User: The target is a tRNA-splicing endonuclease subunit Sen15 domain-containing protein from Agaricomycetes incertae sedis, possibly just one domain: MCFFPQYTILSPYLARYPRSAGVIYQTYNDLLLAQQWSELEVVDLSFCQRVGFRGVRPEMDTRSYVVPCSLAEVLSMSWMQSAFEAFGEPQELYLAITSDDSSLVYYKLSLGMTKPPV
The starting binder is a 123-residue nanobody: QVQLVETGGGLVQPGGSLRLSCTASGFTFGVSKMYWVRQAPGKGLEWLSEISGNGGETSYADSVKGRFTISRDNAKNTLYLQMNSLQPDDTAVYFCAKRGIYLEGGPLALGYWGQGTQVTVSS

Computed backbone of the complex, before any changes:
């Protein structure tokens, strides 16, 4: 039988979001096992049709926020707004983008305010 | 699409008061931190005040602390700036603003700004 404890923690969310299950599972394992984040929590991002994660990176004392995505997806500005809103508008969050070859790349999105030049 | 519209500017005598309003749409107003910013003639942008989404946390630039009060009514999707003890140096275009999203290492994302409302403090 399978000894993947990540499935036990994630399984209700993978069932709820089957189209995102692969990126959710891959990202969770990367954060927990490869990067060894602590206090890793699953956050429901229903508008984005997935879950996200919050936790503490090694050697840090503040929380970081991650949203799993597929490279094949088209992401709108309203989608990204909803992701920020669901985490309570943190200063930054990371998109964990998975490609078809199972590579995973993180992109940092930030909130900022710059008025256009005149 | 995010829209911010300021109203309530005008001409006022020194020592007078004005209340600015900013109506918002296209986003979840009640979770979003909001800002008031002004631009005096020939000067750059000056941050004035910010307020948390639920209204529980506010902060002010030293230049306006004690005279200006930021508030919000989340039921009306409206941000306010109460301006008291106005002086000629407060003459500016006043903007409400919301943070935008940008990618680190990519082009700088623009925040969302209203068109501004003119406040003129003069005898």
């Amino acid at each position: 039988m399978c000894f993947f404890p990540q499935y036990t923690i994630l399984s209700p969310y993978l069932a709820r979001y089957p189209r995102s299950a692969g990126v959710i599972y891959q990202t969770y394992n990367d954060l927990l096992l490869a990067q060894q984040w602590s206090e890793l929590e699953v956050v429901d991002l229903s508008f984005c049709q997935r879950v996200g994660f919050r936790g503490v990176r090694p050697e840090m004392d503040t929380r970081s926020y991650v949203v799993p995505c597929s490279l094949a997806e088209v992401l709108s500005m309203s989608w990204m707004q909803s992701a920020f809103e669901a985490f309570g508008e943190p200063q930054e969050l990371y998109l964990a983008i998975t490609s078809d070859d199972s590579s995973l790349v993180y992109y940092k999105l930030s909130l900022g305010m710059t008025k256009p030049p005149v | 699409q995010v829209q911010l519209v300021e109203t309530g500017g005008g001409l006022v005598q020194p020592g007078g008061s004005l209340r600015l309003s900013c109506t918002a749409s296209g986003f979840t107003f009640g979770v979003s931190k909001m800002y008031w910013v002004r631009q005096a003639p020939g000067k750059g942008l000056e941050w004035l005040s910010e307020i948390s989404g639920n209204g529980g946390e506010t902060s002010y630039a030293d230049s306006v602390k004690g005279r200006f009060t930021i508030s919000r009514d989340n039921a009306k999707n409206t941000l306010y700036l109460q301006m008291n003890s106005l002086q000629p140096d407060d003459t500016a275009v006043y903007f409400c603003a919301k943070r935008g999203i940008y990618l680190e290492g990519g082009p700088l994302a623009l925040g969302y700004w209203g068109q501004g409302t003119q406040v003129t403090v003069s005898s």
Where does it sit?

Advisor: Its CDR3 runs along a target strand, pairing backbones with target Lys108, Ser110 and Gly112, while binder Ile101 reaches a neighbouring helix. CDR1 meets target Glu85 and Glu89, and framework residues lie against target Met113 and Lys115. Numbering is sequential along each chain, not an antibody scheme. All structures and binding outcomes here are computed predictions, not measurements.

User: What does Gly100→Phe in CDR3 do?

Advisor: It brings a large predicted loss. Binder Gly100 forms a backbone hydrogen bond with target Gly112, and the mutant has no reliable placement on the target. A bulky ring probably cannot fit where the backbones approach so closely.

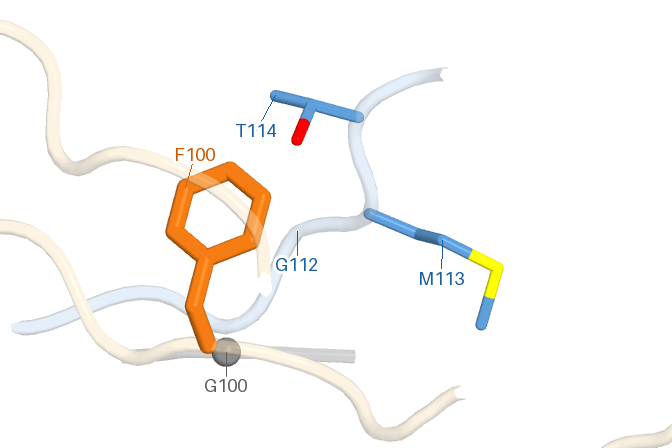
Gly100→Phe, with the old residue in gray, the new in orange, and target Gly112, Met113 and Thr114 in blue. In every panel, a dashed line is a polar contact in that particular model; the text counts only contacts that most of the models share.

User: And Lys98→Gln, near the start of CDR3?

Advisor: This mutant is predicted to bind far more weakly. Binder Lys98 makes a salt bridge with target Glu89. Glutamine is polar but uncharged, which may be why no convincing complex emerges.

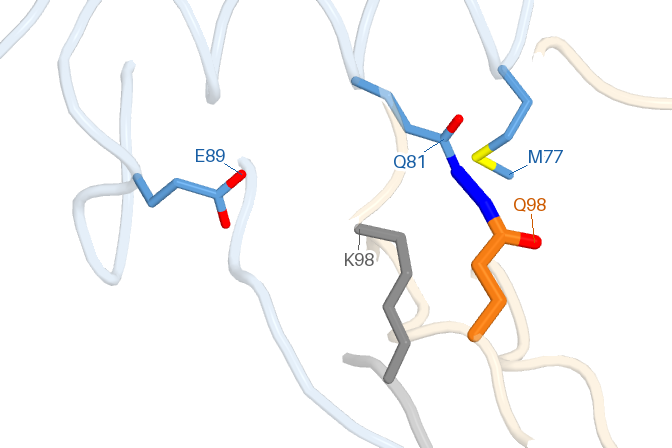
Lys98→Gln beside target Met77, Gln81 and Glu89.

User: What about Lys98→Val?

Advisor: Predicted affinity again falls sharply, and the binding mode is uncertain. Short, nonpolar valine cannot pair with target Glu89 either, suggesting that lysine's charge and reach matter. The starting sequence remains the working design.

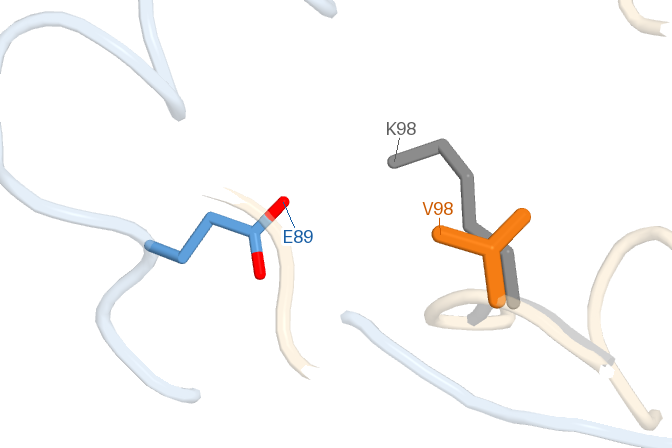
Lys98→Val laid onto the earlier design's pose, with target Glu89.

User: How does Glu104→Val fare, further along CDR3?

Advisor: It is a predicted gain and becomes the working design. Both residues lie against target Lys108 and hydrogen-bond to its backbone, while binder Leu108 loses its packing against target Thr114. These contacts do not explain the gain, though valine's preference for strand geometry might steady the pairing.

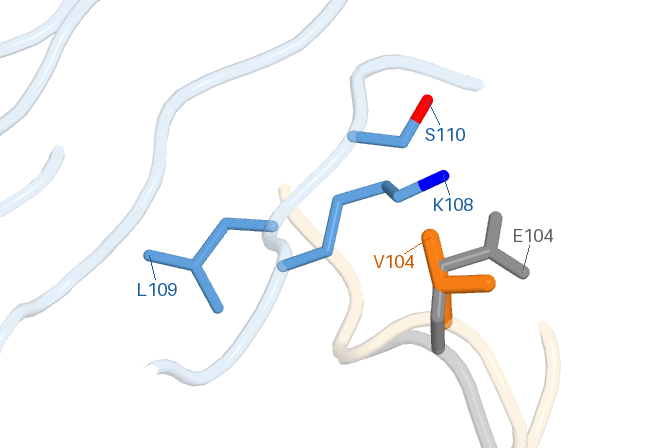
Glu104→Val alongside target Lys108, Leu109 and Ser110.

User: What happens with Arg99→Asn?

Advisor: It is expected to hurt, so it is dropped. Binder Arg99 makes a salt bridge with target Glu89 and a hydrogen bond with target Gln91. Asparagine loses both, but stays against target Leu111 and Gly112 and bonds to the backbone of target Met113. Elsewhere, binder Trp47 gains contact with target Lys115, while binder Lys33 and Ala109 lose hydrogen bonds to target Glu89 and Thr114, respectively. Which change is responsible is unclear.

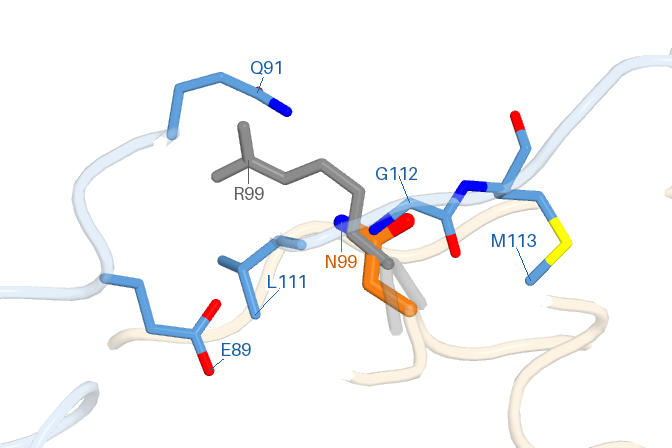
Arg99→Asn among target Glu89, Gln91, Leu111, Gly112 and Met113.

User: And Tyr35→Arg + Leu103→Tyr + Val104→Ala?

Advisor: Together they give a large predicted loss, with no dependable docking. In the working design, Tyr35 rests against target Met113, Leu103 against target Tyr107 and Leu109, and Val104 against target Lys108. Added charge, added bulk or reduced packing could each disturb these contacts, so no single substitution takes the blame.

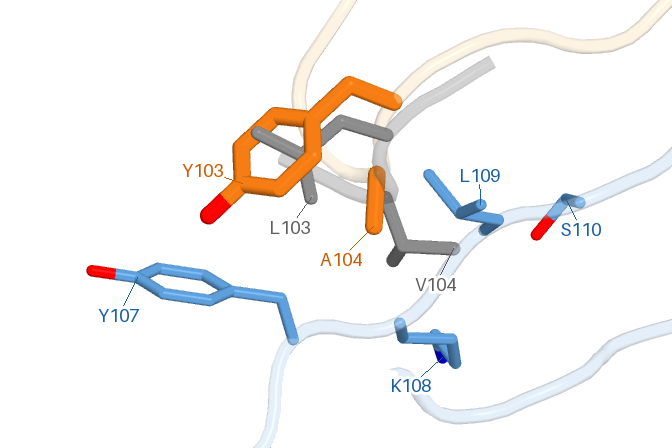
Leu103→Tyr + Val104→Ala along target Tyr107 to Ser110.

User: What of Ser32→Asn + Lys33→Asn in CDR1 + Ala109→Thr in CDR3?

Advisor: Predicted affinity falls. Binder Asn32 still touches target Glu89 but hydrogen-bonds to target Glu85 instead. Binder Asn33 loses the backbone bond to Glu89, and the salt bridge from binder Lys98 disappears too. Binder Thr109 only grazes target Thr114, where alanine made backbone hydrogen bonds. A new contact between binder Leu110 and target Pro117 apparently cannot compensate.

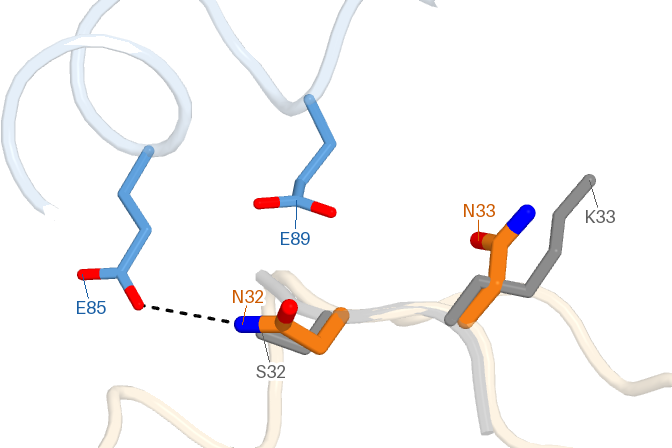
Ser32→Asn + Lys33→Asn near target Glu85 and Glu89.

User: What does Tyr112→Asn do at the end of CDR3?

Advisor: The mutant is predicted to bind more weakly. The tyrosine only brushes target Met77 and Gln81, and asparagine makes no lasting contact. Binder Ala109 also loses its backbone pairing with target Thr114, so the ring may help hold the loop in shape.

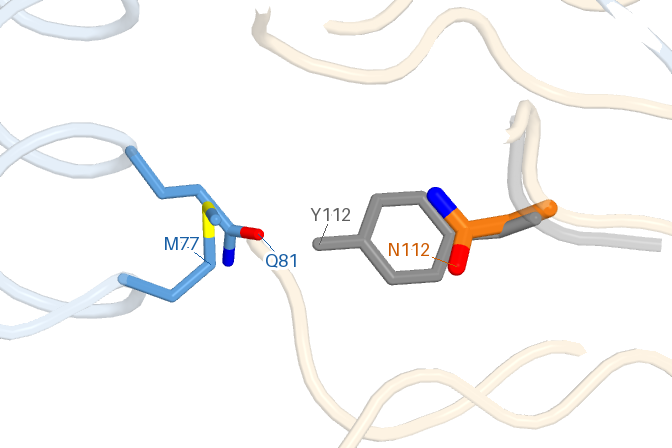
Tyr112→Asn with target Met77 and Gln81.

User: How about Arg99→Gln?

Advisor: Predicted affinity rises, and Gln99 joins Val104 in the working design. Glutamine gives up arginine's bonds to target Glu89 and Gln91, but extends the packing from target Leu111 and Gly112 to Met113. Binder Gly26 gains a backbone hydrogen bond to target Gln81, while binder Lys33 loses its bond to target Glu89. Charge therefore seems dispensable here, and glutamine's extra length may fit this surface better than asparagine does.

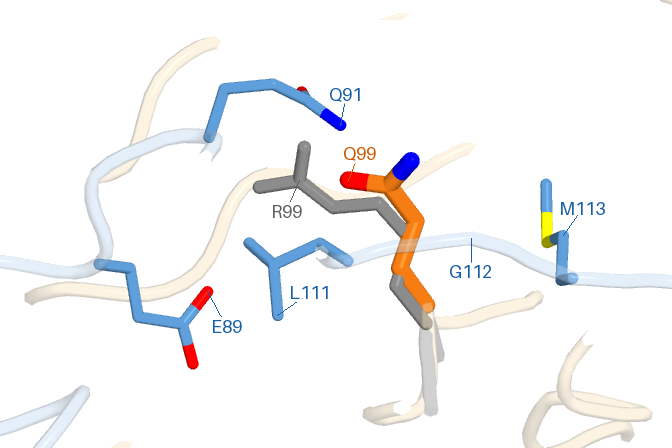
Arg99→Gln among target Glu89, Gln91, Leu111, Gly112 and Met113.

User: And Ser32→Ala + Tyr35→Phe + Lys98→Val?

Advisor: This is expected to hurt badly, and the mutant finds no credible position. It removes the hydroxyl and the charge that engage target Glu89, along with the hydroxyl of the ring beside target Met113. Lys98→Val was damaging alone and may suffice, leaving the other substitutions unjudged.

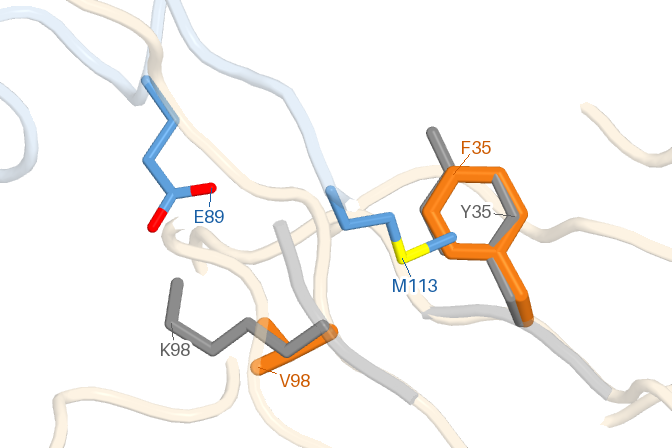
Lys98→Val + Tyr35→Phe laid onto the earlier design's pose, with target Glu89 and Met113.

User: What follows from Leu108→Pro in CDR3?

Advisor: Predicted affinity is about unchanged, and leucine stays. It only skims target Thr114 in this design, so proline's lack of a stable contact probably costs little.

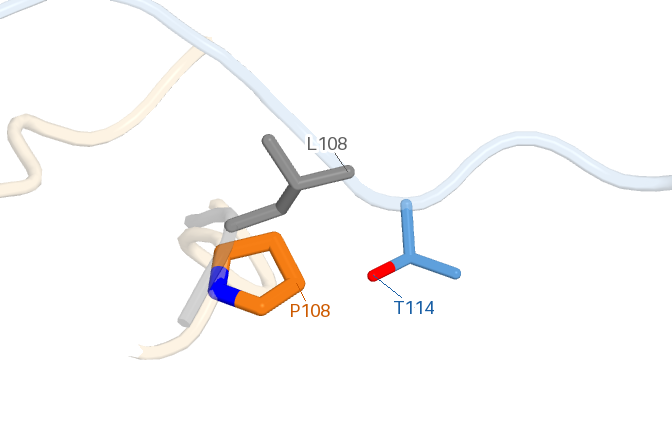
Leu108→Pro next to target Thr114.

User: What about Tyr35→Phe + Gln99→Arg + Val104→Leu?

Advisor: The predicted loss is large, with no well-defined complex. These positions otherwise lie against target Met113, Leu111 to Met113, and Lys108, respectively. Arginine undoes an earlier gain, and leucine favors strands less than valine. Earlier designs dock with Arg99, so that reversal alone is unlikely to explain the result.

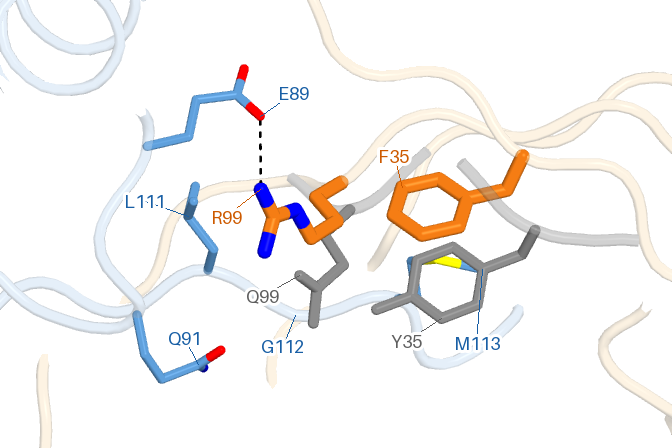
Gln99→Arg + Tyr35→Phe with target Glu89, Gln91 and Leu111 to Met113.

User: How does Gly106→Ser + Ala109→Pro + Leu110→Asn fare in CDR3?

Advisor: It is predicted to bind more tightly, and all three enter the working design. Binder Pro109 keeps alanine's backbone bond with target Thr114 and adds packing against target Gly112 and Met113. Binder position 106 makes no persistent contact either way, and Asn110 only brushes target Met113 and Thr114, whereas leucine sat against Thr114. The contacts point to proline, but this mutant cannot separate the three.

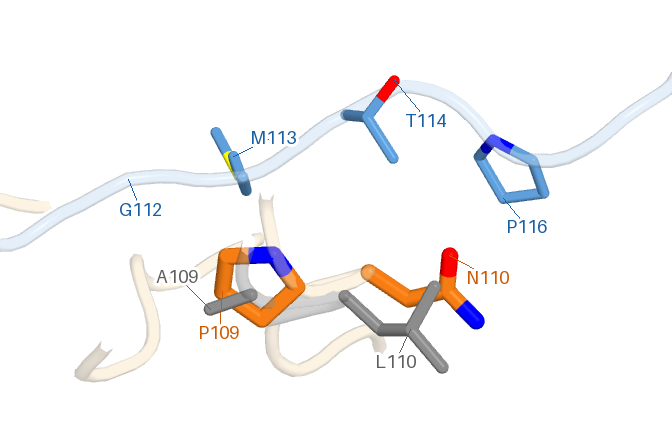
Ala109→Pro + Leu110→Asn with target Gly112, Met113, Thr114 and Pro116.

User: What does Pro109→Ala alone do?

Advisor: Predicted affinity falls steeply. Alanine hardly reaches target Gly112, Met113 and Thr114, the backbone bond is gone, and binder Val31 loses contact with target Gly88. This isolates proline as important alongside binder Ser106 and Asn110, probably because its ring both packs and stiffens the loop.

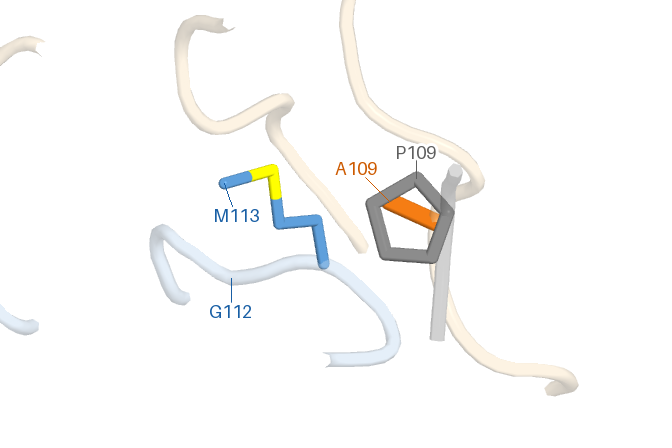
Pro109→Ala beside target Gly112 and Met113.

User: And Pro109→Leu?

Advisor: That is another large predicted loss. Leucine makes only glancing contact with target Met77 and Thr114, losing proline's packing and backbone bond, and binder Val31 again leaves target Gly88. Hydrophobic bulk apparently cannot replace proline's shape.

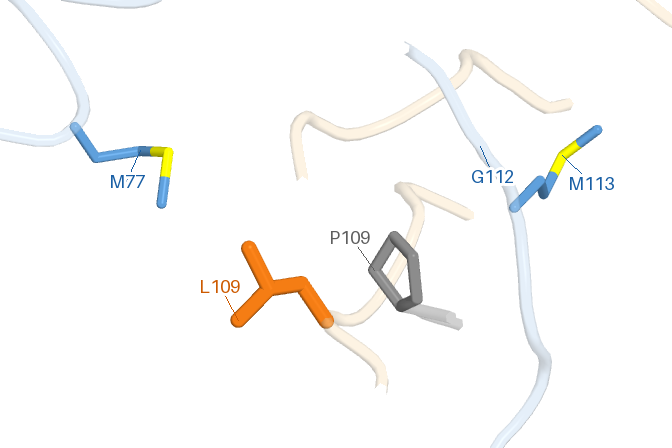
Pro109→Leu with target Met77, Gly112 and Met113.

User: What happens with Gln99→Val + Gly100→Trp + Leu108→Val?

Advisor: The mutant is predicted to bind much more weakly and cannot be placed reliably. In the working design all three positions meet target Gly112, with binder Leu108 now also lying against target Met113 and Thr114. Tryptophan crowding the backbone pairing is plausible given Gly100→Phe, though the valines may contribute.

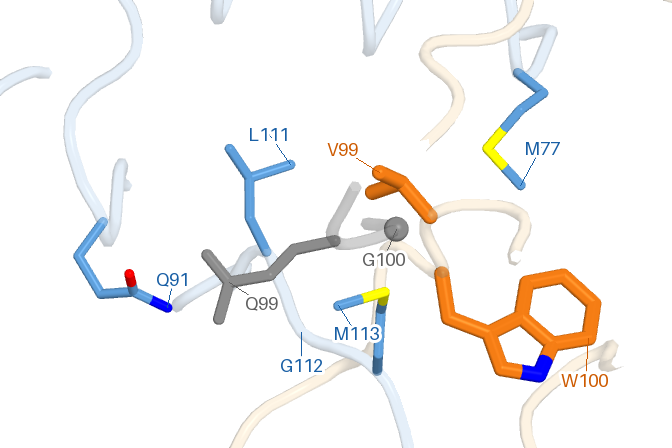
Gly100→Trp + Gln99→Val with target Met77, Gln91 and Leu111 to Met113.

User: How does Gly100→Phe fare in this working design?

Advisor: It is still expected to hurt severely, with no trustworthy binding mode. The accumulated substitutions seem to make no room for a ring where glycine pairs with target Gly112.

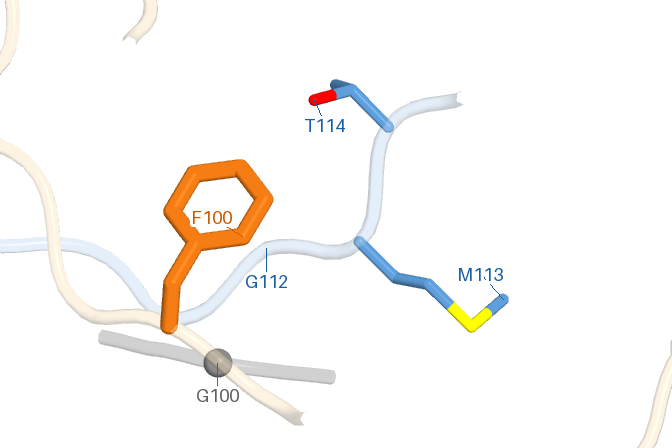
Gly100→Phe beside target Gly112, Met113 and Thr114.

User: And Gly26→Asp in CDR1?

Advisor: Predicted affinity holds about level, so glycine stays. Either residue hydrogen-bonds to target Gln81 through its backbone, which may be why the side chain matters little.

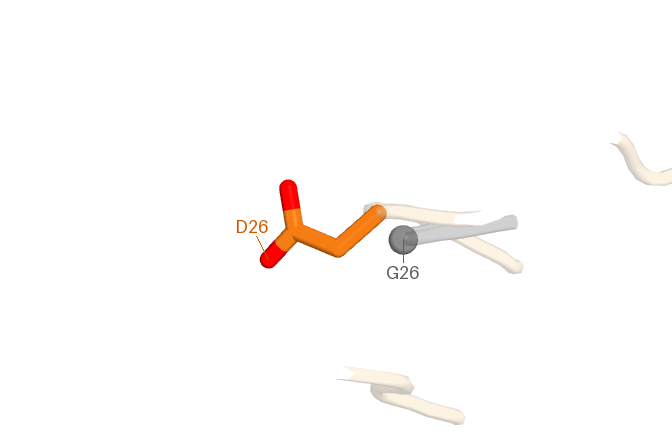
Gly26→Asp, with no target residue close enough to be drawn.

User: Which design is best overall?

Advisor: The one carrying Arg99→Gln + Glu104→Val + Gly106→Ser + Ala109→Pro + Leu110→Asn. It is predicted to bind far more tightly than the start, with moderate confidence in the modelled interface.
Its sequence is: QVQLVETGGGLVQPGGSLRLSCTASGFTFGVSKMYWVRQAPGKGLEWLSEISGNGGETSYADSVKGRFTISRDNAKNTLYLQMNSLQPDDTAVYFCAKQGIYLVGSPLPNGYWGQGTQVTVSS

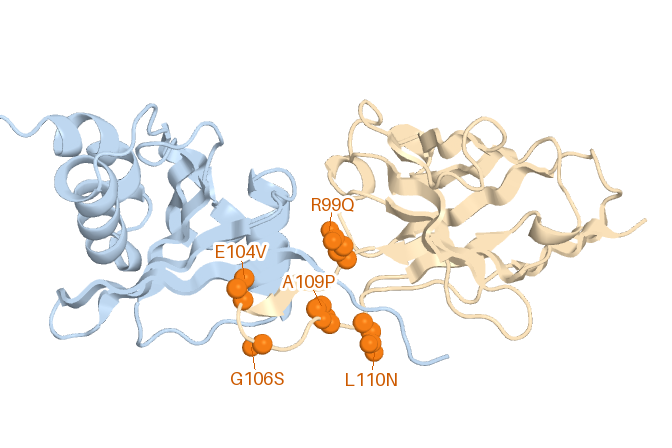
The final complex, with the target pale blue, the binder pale orange and side chains that differ from the start as orange spheres.

User: What does this target want from a binder?

Advisor: The predictions favor a CDR3 that pairs its backbone with target Lys108, Ser110, Gly112 and Thr114. On the binder, that goes with tiny Gly100, strand-friendly Val104, rigid Pro109, and glutamine rather than arginine or asparagine at 99. They also favor positively charged Lys98 facing target Glu89, with binder Ser32 and Thr28 hydrogen-bonding to target Glu89 and Glu85. Binder Tyr35, Ile101, Tyr102 and Leu103 supply nonpolar and aromatic packing, although none is varied alone.

Binder positions 26 and 108 tolerate the single substitutions tried. The predictions disfavor bulky rings at 100, neutral residues at 98, alanine or leucine in place of Pro109, and asparagine in place of Tyr112, even though that tyrosine scarcely meets the target.